The starting design is a helical minibinder of 92 residues that lies across the strands and neighboring loops of its target, a phenylacetic acid degradation-like protein from Companilactobacillus.

Target sequence: MNLLENLGIKVIEKSKKKVVLEMAIEDKHLQPYKIMHGGLNAVLAETAGSIGANLNIQDEGFAAVGVDIMTHQLNKIKDGIVIAEATPVRVGRNIQTWQAFTHKKGSAINASLSTMTLKKVKVD

Starting design: DNEDDYSEAAQLARSFASFLESKDPAEKEEFKEAIKNLAKTYGVKKVFENLDFEKTTIKTLEKKEKEYKKKDKKTGKILKQMVDFLKKYKKQ

Folding the sequences together gives this model.
């Protein structure tokens, strides 16, 4: 069972310019205070950004891998469904920058904002 | 309903709402940049490139919507959906 399956992360939309993920909050996602672990925002963001970045890799035998991610935790989520939405900032030949927002489904505000850098690497 | 939740307009509207609600200057600057990046990706860059974010309200966006309604139909539509989203969720 990979990490996405373990966490219950589903891909709702994926394209070169937009990736949408959903995760239904369960007890395993919560801290003792019944608040979703904020690190899951970063997991969702990096997952969404990685999918989008890899869709933008044209060269066979290459993939985009994460270099860094910075996540601003803005609002707590306690239940429901978390949505992650990633879009590109810059798609270069060797370096891509992506940003991602998370929010609780139905919320008018974001739970987090992330920016991440990915690089093209040979996969073998 | 669920499709509206992650539409281009909802994403822009939610990010703008987060900008307005933030009280941290550094955080507000990051949201401003993120909104501009979204606008570029969605083809509505001109709405935000010269916008005074600090003075922008829902009424400001309504004025922009009316301006673009005949000037650029796609941009006007996204602005209308943003305004409708912000008004709907503000009342909740």
């Amino acid at each position: 069972m990979n990490l996405l399956e373990n966490l219950g992360i589903k891909v709702i939309e994926k394209s070169k310019k937009k990736v949408v993920l959903e995760m239904a909050i369960e007890d395993k996602h919560l801290q003792p205070y019944k608040i979703m672990h904020g690190g899951l925002n970063a997991v969702l963001a990096e997952t969404a950004g990685s999918i989008g970045a890899n869709l933008n890799i044209q060269d066979e035998g290459f993939a985009a891998v994460g270099v860094d991610i910075m996540t601003h935790q803005l609002n707590k989520i306690k239940d429901g469904i978390v949505i992650a939405e990633a879009t590109p900032v810059r798609v270069g030949r060797n370096i891509q920058t992506w940003q991602a927002f998370t929010h609780k489904k139905g919320s008018a505000i974001n739970a987090s904002l992330s920016t991440m850098t990915l690089k093209k690497v040979k996969v073998d | 309903d669920n499709e509206d939740d992650y539409s281009e307009a909802a994403q822009l509207a939610r990010s703008f709402a987060s900008f307005l609600e933030s009280k941290d200057p550094a955080e507000k600057e990051e949201f401003k940049e993120a909104i501009k990046n979204l606008a570029k990706t969605y083809g509505v860059k001109k709405v935000f490139e010269n916008l005074d974010f600090e003075k922008t309200t829902i009424k400001t966006l309504e004025k922009k919507e009316k301006e673009y309604k005949k000037k650029d139909k796609k941009t006007g539509k996204i602005l209308k959906q943003m305004v409708d989203f912000l008004k709907k969720y503000k009342k909740q």

The binder's third helix runs over the strands, with Phe31, Ala34 and Leu38 gathered around target Phe101. From the second helix, binder Arg14 forms a salt bridge with target Glu85, and binder Ser18 hydrogen bonds to target Asn110 in a loop. The first and sixth helices also touch that loop.

All structures and binding changes here are computed predictions, not observations. Each candidate is built from and compared with the parent sequence, the best design so far, and swaps always refer to binder residues.

## Candidate 1

What follows from swapping glutamine 11 to asparagine and asparagine 37 to glutamine?

Result: Predicted binding is weaker. The shorter Asn11 hydrogen bonds to target Glu85, but binder Arg14 loses its salt bridge to that residue and its hydrogen bond to target His103. The longer Gln37 loses target Gln99. Either swap could be responsible, and neither is kept.

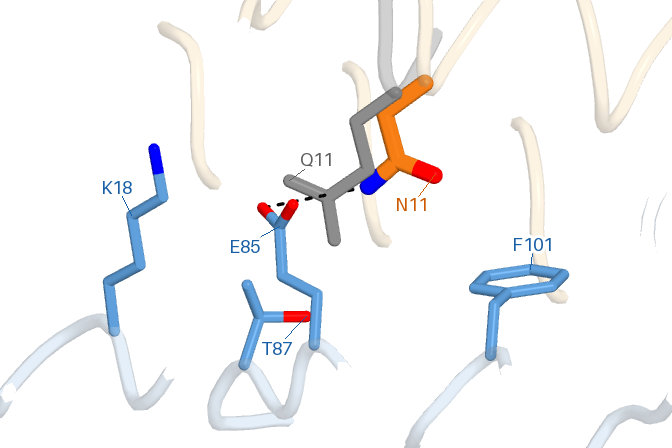
Glutamine 11 (gray) to asparagine (orange), with target Lys18, Glu85, Thr87 and Phe101 in blue. In every panel, a dashed line is a polar contact in that particular model; the text goes by what most predictions agree on, which may be fewer bonds.

## Candidate 2

How does the third helix take alanine 34 to tryptophan and threonine 41 to glutamine?

Result: The candidate comes out far behind in the prediction and cannot be placed reliably on the target. Ala34 sits against target Phe101 and Leu113, probably leaving no room for a double ring. Changing Thr41 also risks a hydrogen bond to the backbone of target Pro88.

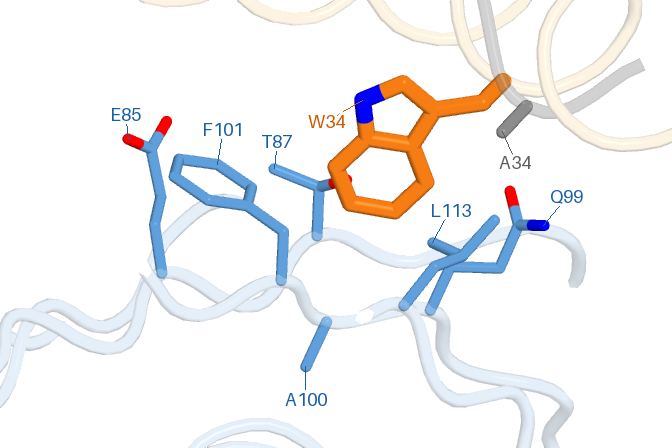
Alanine 34 to tryptophan, near target Gln99, Phe101 and Leu113.

## Candidate 3

What about serine 18 to asparagine, threonine 75 to isoleucine and tyrosine 89 to phenylalanine?

Result: Together they are predicted to diminish binding sharply, leaving the binder's position uncertain. In the parent sequence, Ser18 bonds to target Asn110, Tyr89 rests against target Gly106 and Ala108, and Thr75 makes no lasting contact. These contacts do not single out a cause.

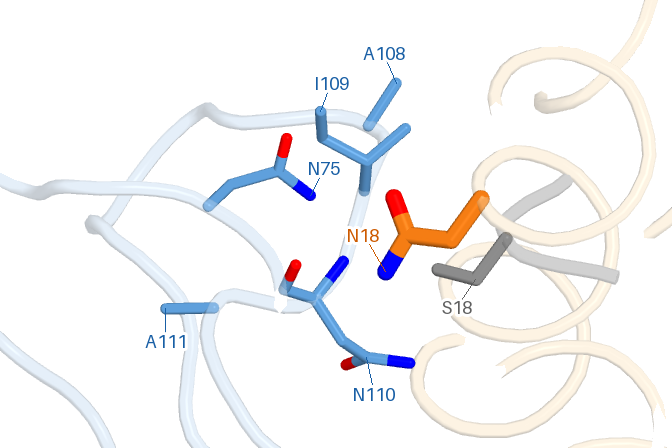
Serine 18 to asparagine, overlaid on the parent's pose near target Ile109 and Asn110.

## Candidate 4

How do serine 15 to tryptophan, asparagine 37 to isoleucine and tyrosine 42 to glutamine fare?

Result: This candidate badly underperforms in silico, with no dependable placement. Tryptophan may be too large where the small Ser15 meets target Phe101. Isoleucine's side chain cannot hydrogen bond to target Gln99, and glutamine removes the ring lying against target Thr87.

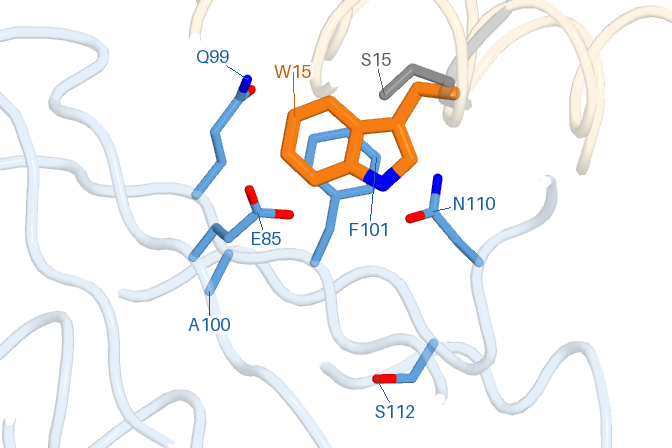
Serine 15 to tryptophan, overlaid on the parent's pose near target Phe101 and Asn110.

## Candidate 5

What do phenylalanine 31 to tryptophan and tyrosine 42 to glutamate do?

Result: They are expected to hurt greatly, and no clear complex emerges. Phe31 fits among target Leu74, Phe101 and Leu113, a hydrophobic patch that a larger ring may overfill. Glutamate also puts a charge where an aromatic ring covers target Thr87.

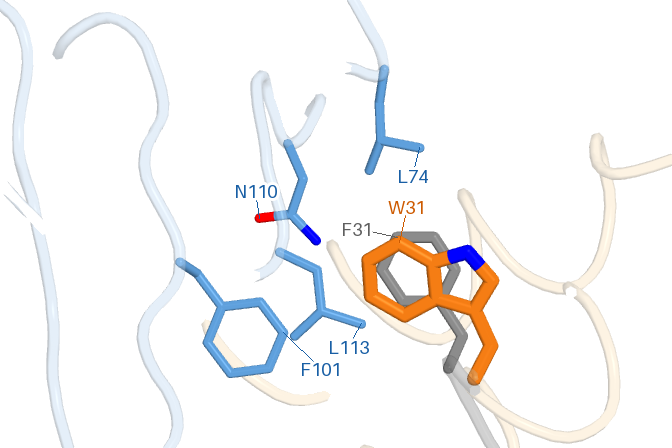
Phenylalanine 31 to tryptophan, with target Leu74, Phe101 and Leu113.

## Candidate 6

What comes of aspartate 5 to asparagine with leucine 38 to isoleucine?

Result: Predicted binding is much weaker, and the docking is unresolved. The first helix loses a negative charge beside target His103 and Lys105. Isoleucine branches closer to the backbone than leucine, so it may fit less well against target Thr87 and Phe101.

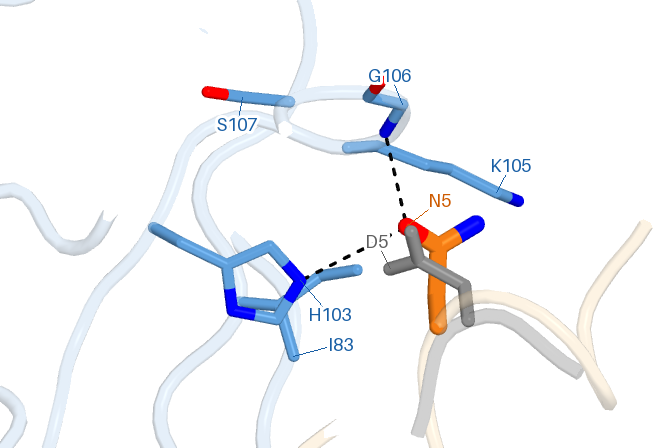
Aspartate 5 to asparagine, with target His103, Lys105 and Gly106.

## Candidate 7

Where do arginine 14 to threonine, phenylalanine 31 to tyrosine and alanine 34 to serine leave the design?

Result: It falls far behind in the prediction, without a trustworthy placement. Threonine lacks the charge and reach with which Arg14 engages target Glu85, His103, Ala108 and Ile109. The other swaps bring hydroxyls toward target Phe101 and Leu113, where burying them is probably costly.

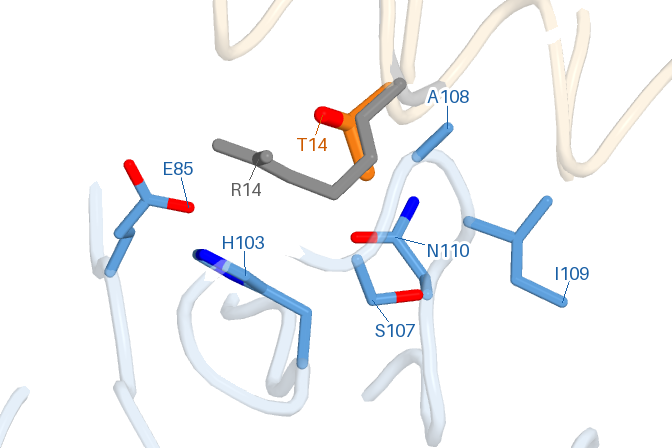
Arginine 14 to threonine, overlaid on the parent's pose near target Glu85, His103 and Ile109.

## Candidate 8

What happens when asparagine 2 to glutamine accompanies aspartate 5 to asparagine?

Result: The pair is predicted to diminish binding. Asn5 keeps the hydrogen bond to the backbone of target Gly106 but loses target His103 and Lys105, while position 2 has no stable contact either way. This suggests that aspartate's charge is useful, and that isoleucine 38 adds to the larger drop in candidate 6.

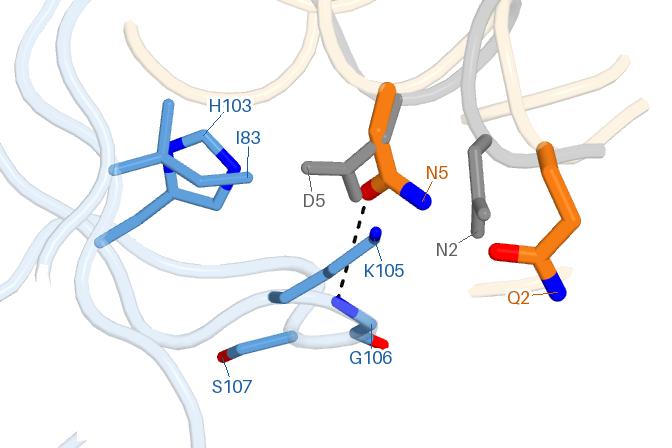
Aspartate 5 to asparagine and asparagine 2 to glutamine, with target His103, Lys105 and Gly106.

## Candidate 9

How does the binder respond to arginine 14 to methionine and glutamate 30 to valine?

Result: It underperforms heavily in silico and finds no settled position. Methionine is long but cannot form a salt bridge with target Glu85. Valine cannot reproduce glutamate's hydrogen bond to target His72, and it generally suits helices less well.

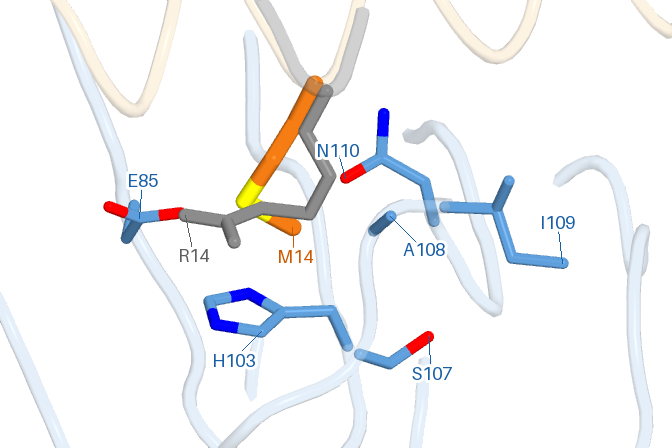
Arginine 14 to methionine, overlaid on the parent's pose near target Glu85 and His103.

## Candidate 10

What is the effect of glutamate 8 to arginine and serine 18 to glutamate in the second helix?

Result: Predicted binding is far weaker, with the arrangement in doubt. Glu8 only grazes target Lys18, but arginine there could be repelled. Glutamate at position 18 may be too long or too charged to preserve the bonds to target Asn110.

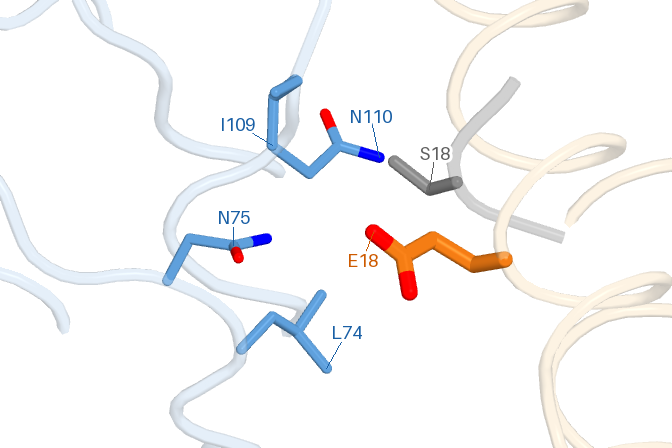
Serine 18 to glutamate, with target Leu74, Asn75, Ile109 and Asn110.

## Candidate 11

What about serine 7 to asparagine, asparagine 37 to glutamine and phenylalanine 85 to isoleucine?

Result: The set is expected to hurt severely and gives no reliable complex. Gln37 may again miss target Gln99, and the sixth helix loses a ring that touches target Ala108. Binder Ser7, in a loop, has only a faint contact with target Lys18 to lose.

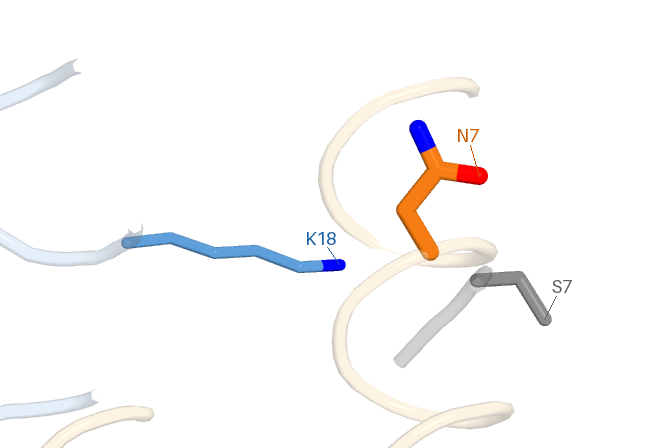
Serine 7 to asparagine, overlaid on the parent's pose near target Lys18.

## Candidate 12

How do serine 18 to asparagine and leucine 38 to glutamine fare together?

Result: They are predicted to boost binding, and this becomes the parent sequence. Asn18 keeps serine's hydrogen bonds to target Asn110 and also nestles against that residue and Ile109. Gln38 stays against target Phe101 but leaves Thr87.

Elsewhere, binder Glu8 gains a salt bridge with target Lys18, and binder Gln11 and Ser15 bond to target Asn110, although binder Arg14 loses its bridge to target Glu85. A fuller grip on the loop may explain the gain, but neither swap is tested alone. Since candidate 3 also carries Asn18, its drop probably involves its other swaps.

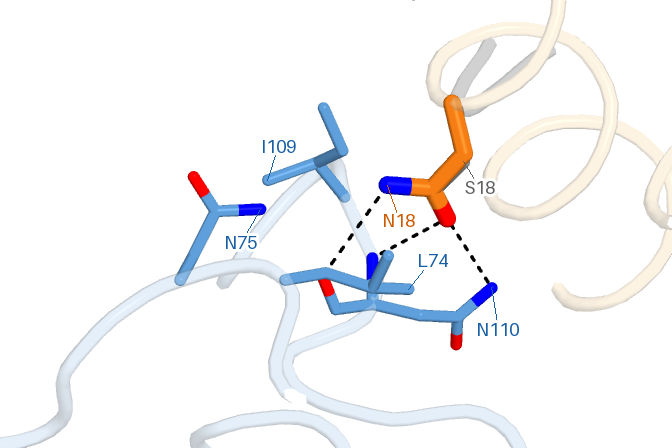
Serine 18 to asparagine, with target Leu74, Asn75, Ile109 and Asn110.

## Candidate 13

What follows from asparagine 2 to glutamate, serine 15 to glycine and glutamate 30 to leucine?

Result: The candidate comes out ahead in the prediction, and all three swaps carry forward. Leu30 lies against target His72 without glutamate's hydrogen bond, suggesting that a nonpolar contact with the ring is enough. Gly15 gives up target Phe101 and only brushes Asn110, while Glu2 has no regular partner. With mostly losses among them, the contacts do not readily explain the gain.

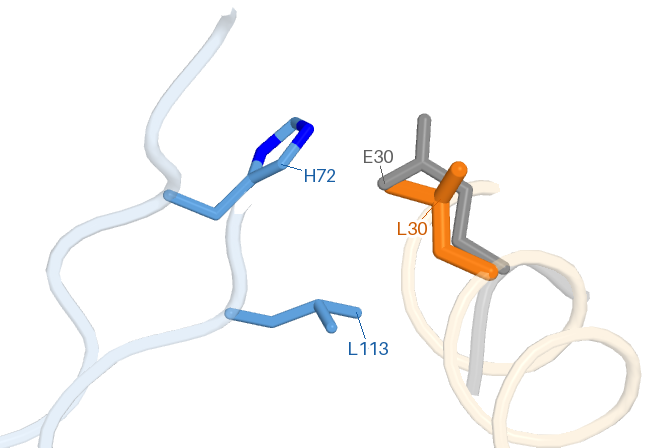
Glutamate 30 to leucine, with target His72 and Leu113.

## Candidate 14

What do arginine 14 to glutamine, asparagine 18 to methionine and threonine 41 to aspartate do?

Result: Predicted binding is much weaker, and the binder cannot be positioned with confidence. Arg14 and Asn18 both hold the target loop from Ser107 to Asn110, so replacing them probably loosens that hold. Aspartate also brings a charge against target Thr87.

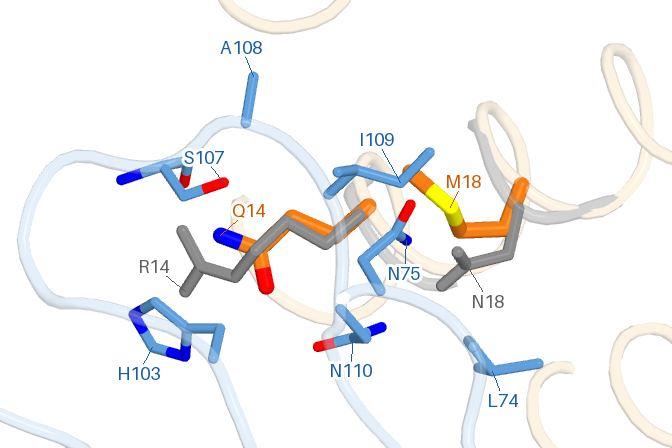
Arginine 14 to glutamine and asparagine 18 to methionine, overlaid on the parent's pose near target Ser107, Ile109 and Asn110.

## Candidate 15

How about arginine 14 to leucine with asparagine 18 to glutamate?

Result: This pair greatly underperforms in silico, with no clear docking. Neither new side chain can donate a hydrogen bond, which likely costs the links to the target backbone at Ser107 and Asn110.

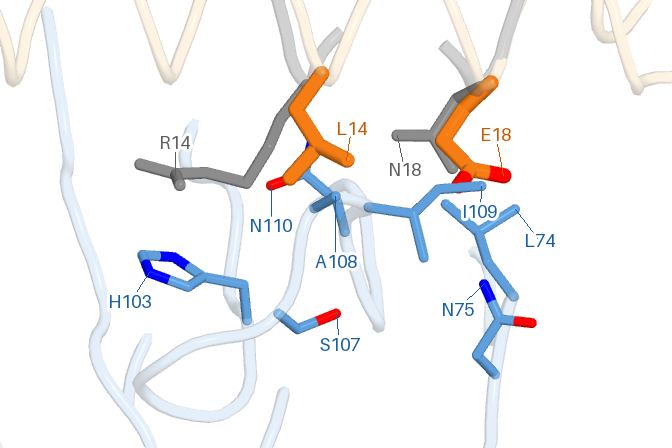
Asparagine 18 to glutamate and arginine 14 to leucine, overlaid on the parent's pose near target Ser107 and Asn110.

## Candidate 16

What happens with asparagine 18 to serine, glutamine 38 to leucine and tyrosine 89 to leucine?

Result: The candidate comes out behind in the prediction. Ser18 still bonds to target Asn110 but loses its backbone and Ile109, and binder Ala17 and Glu21 also leave target Ile109. Leu38 trades target Phe101 for Thr87, while Leu89 still touches target Ala108. Binder Arg14 regains its salt bridge to target Glu85, apparently too little compensation.

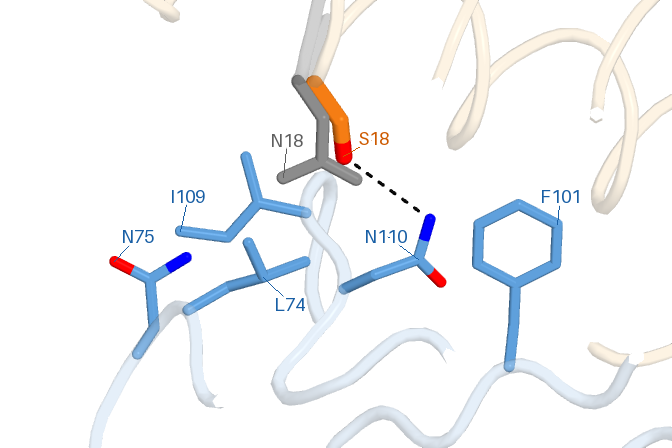
Asparagine 18 to serine, with target Phe101, Ile109 and Asn110.

## Candidate 17

Where do glycine 15 to asparagine, asparagine 18 to serine and glutamate 27 to glutamine lead?

Result: They are expected to hurt. Asn15 gains contacts with target Phe101 and Asn110, and position 27 skims target Leu74 as before. However, binder positions 14, 17 and 18 all lose target Ile109. As in candidate 16, covering that hydrophobic side chain seems to matter more than the contacts gained.

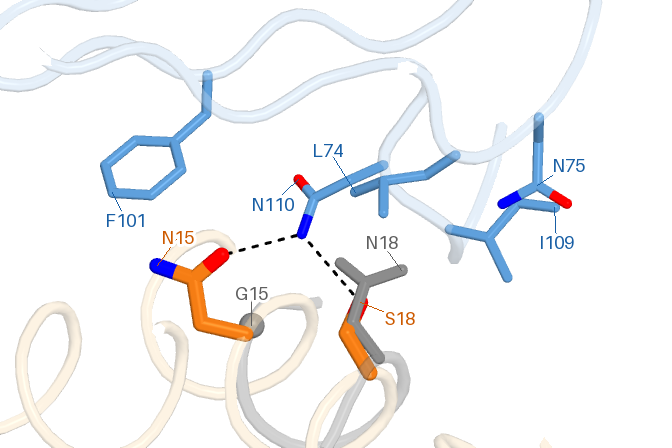
Asparagine 18 to serine and glycine 15 to asparagine, with target Phe101, Ile109 and Asn110.

## Candidate 18

What comes of leucine 20 to lysine in the second helix and valine 44 to alanine in the fourth?

Result: The candidate outperforms the parent sequence in silico and replaces it. Neither position touches the target consistently, before or after. Elsewhere, binder Gln11 gains a hydrogen bond to target Asn110 and binder Gln38 to target Glu85, while binder Asn37 eases away from target Val89 and Gln99, keeping its bond to the latter. The effect is presumably indirect, perhaps a shift in how the helices settle.

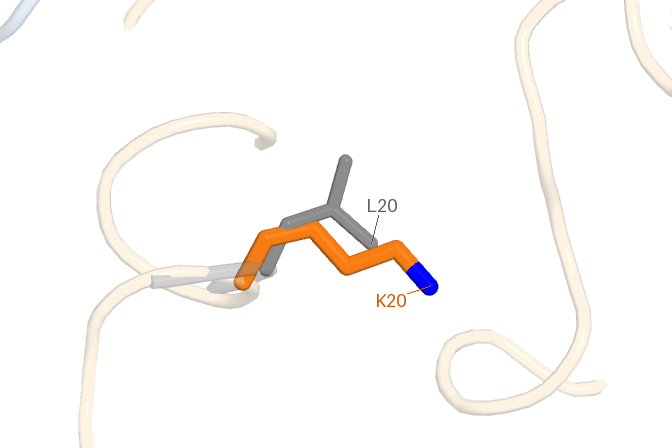
Leucine 20 to lysine, with no target residue near enough to be drawn.

## Candidate 19

How do arginine 14 to alanine, asparagine 37 to glutamine and phenylalanine 85 to tyrosine fare?

Result: They are predicted to diminish binding greatly, leaving no dependable placement. Alanine removes most of a side chain that spans target His103, Ala108 and Ile109. The other swaps may disturb contacts with target Gln99 and Ala108, so the cause could be shared.

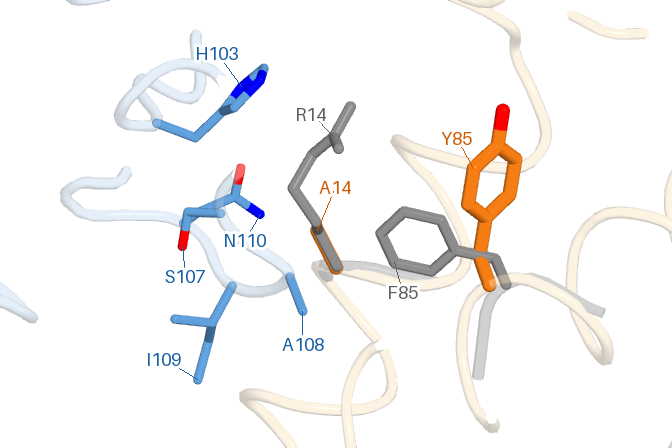
Arginine 14 to alanine and phenylalanine 85 to tyrosine, overlaid on the parent's pose near target His103, Ala108 and Ile109.

## What the target wants

The best design overall is candidate 18, whose predicted binding is far stronger than the starting design's and whose interface is modelled with confidence. It carries Glu2, Gly15, Asn18, Lys20, Leu30, Gln38 and Ala44.

Final design: DEEDDYSEAAQLARGFANFKESKDPAEKELFKEAIKNQAKTYGAKKVFENLDFEKTTIKTLEKKEKEYKKKDKKTGKILKQMVDFLKKYKKQ

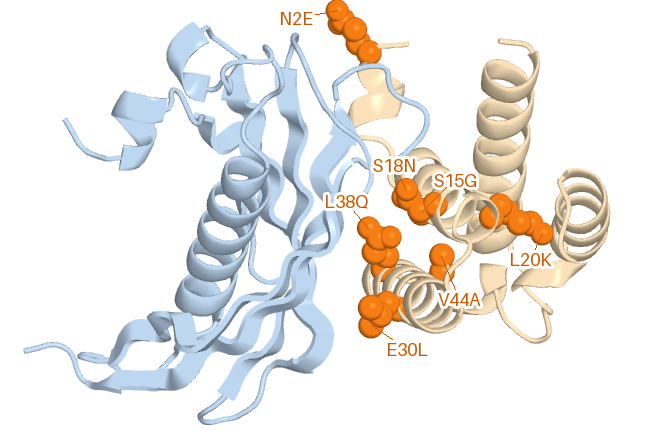
The final complex, with the target pale blue, the binder pale orange and side chains that differ from the start as orange spheres.

The predictions favor a binder that grips the target loop around Ile109 and Asn110, combining nonpolar cover with hydrogen bonds to its backbone. Binder Arg14 and Asn18 supply both, supported by Gln11, Ala17 and Glu21, with binder Phe85 and Tyr89 against target Ala108. Acidic side chains appear to suit binder position 5, beside target His103 and Lys105, and position 8, opposite target Lys18.

Over the strands, the favored binder sets Leu30 against target His72, Phe31 against target Leu74 and Leu113, and a small Ala34 against target Phe101 and Leu113. Polar groups border this patch, with binder Asn37 bonding to target Gln99, and binder Gln38 and Tyr42 to target Glu85.

The predictions argue against replacing binder Arg14, and against tryptophan at 15, 31 or 34, glutamate or methionine at 18, and glutamine at 37. Every swap is tested alongside others, so these preferences are inferences from combinations.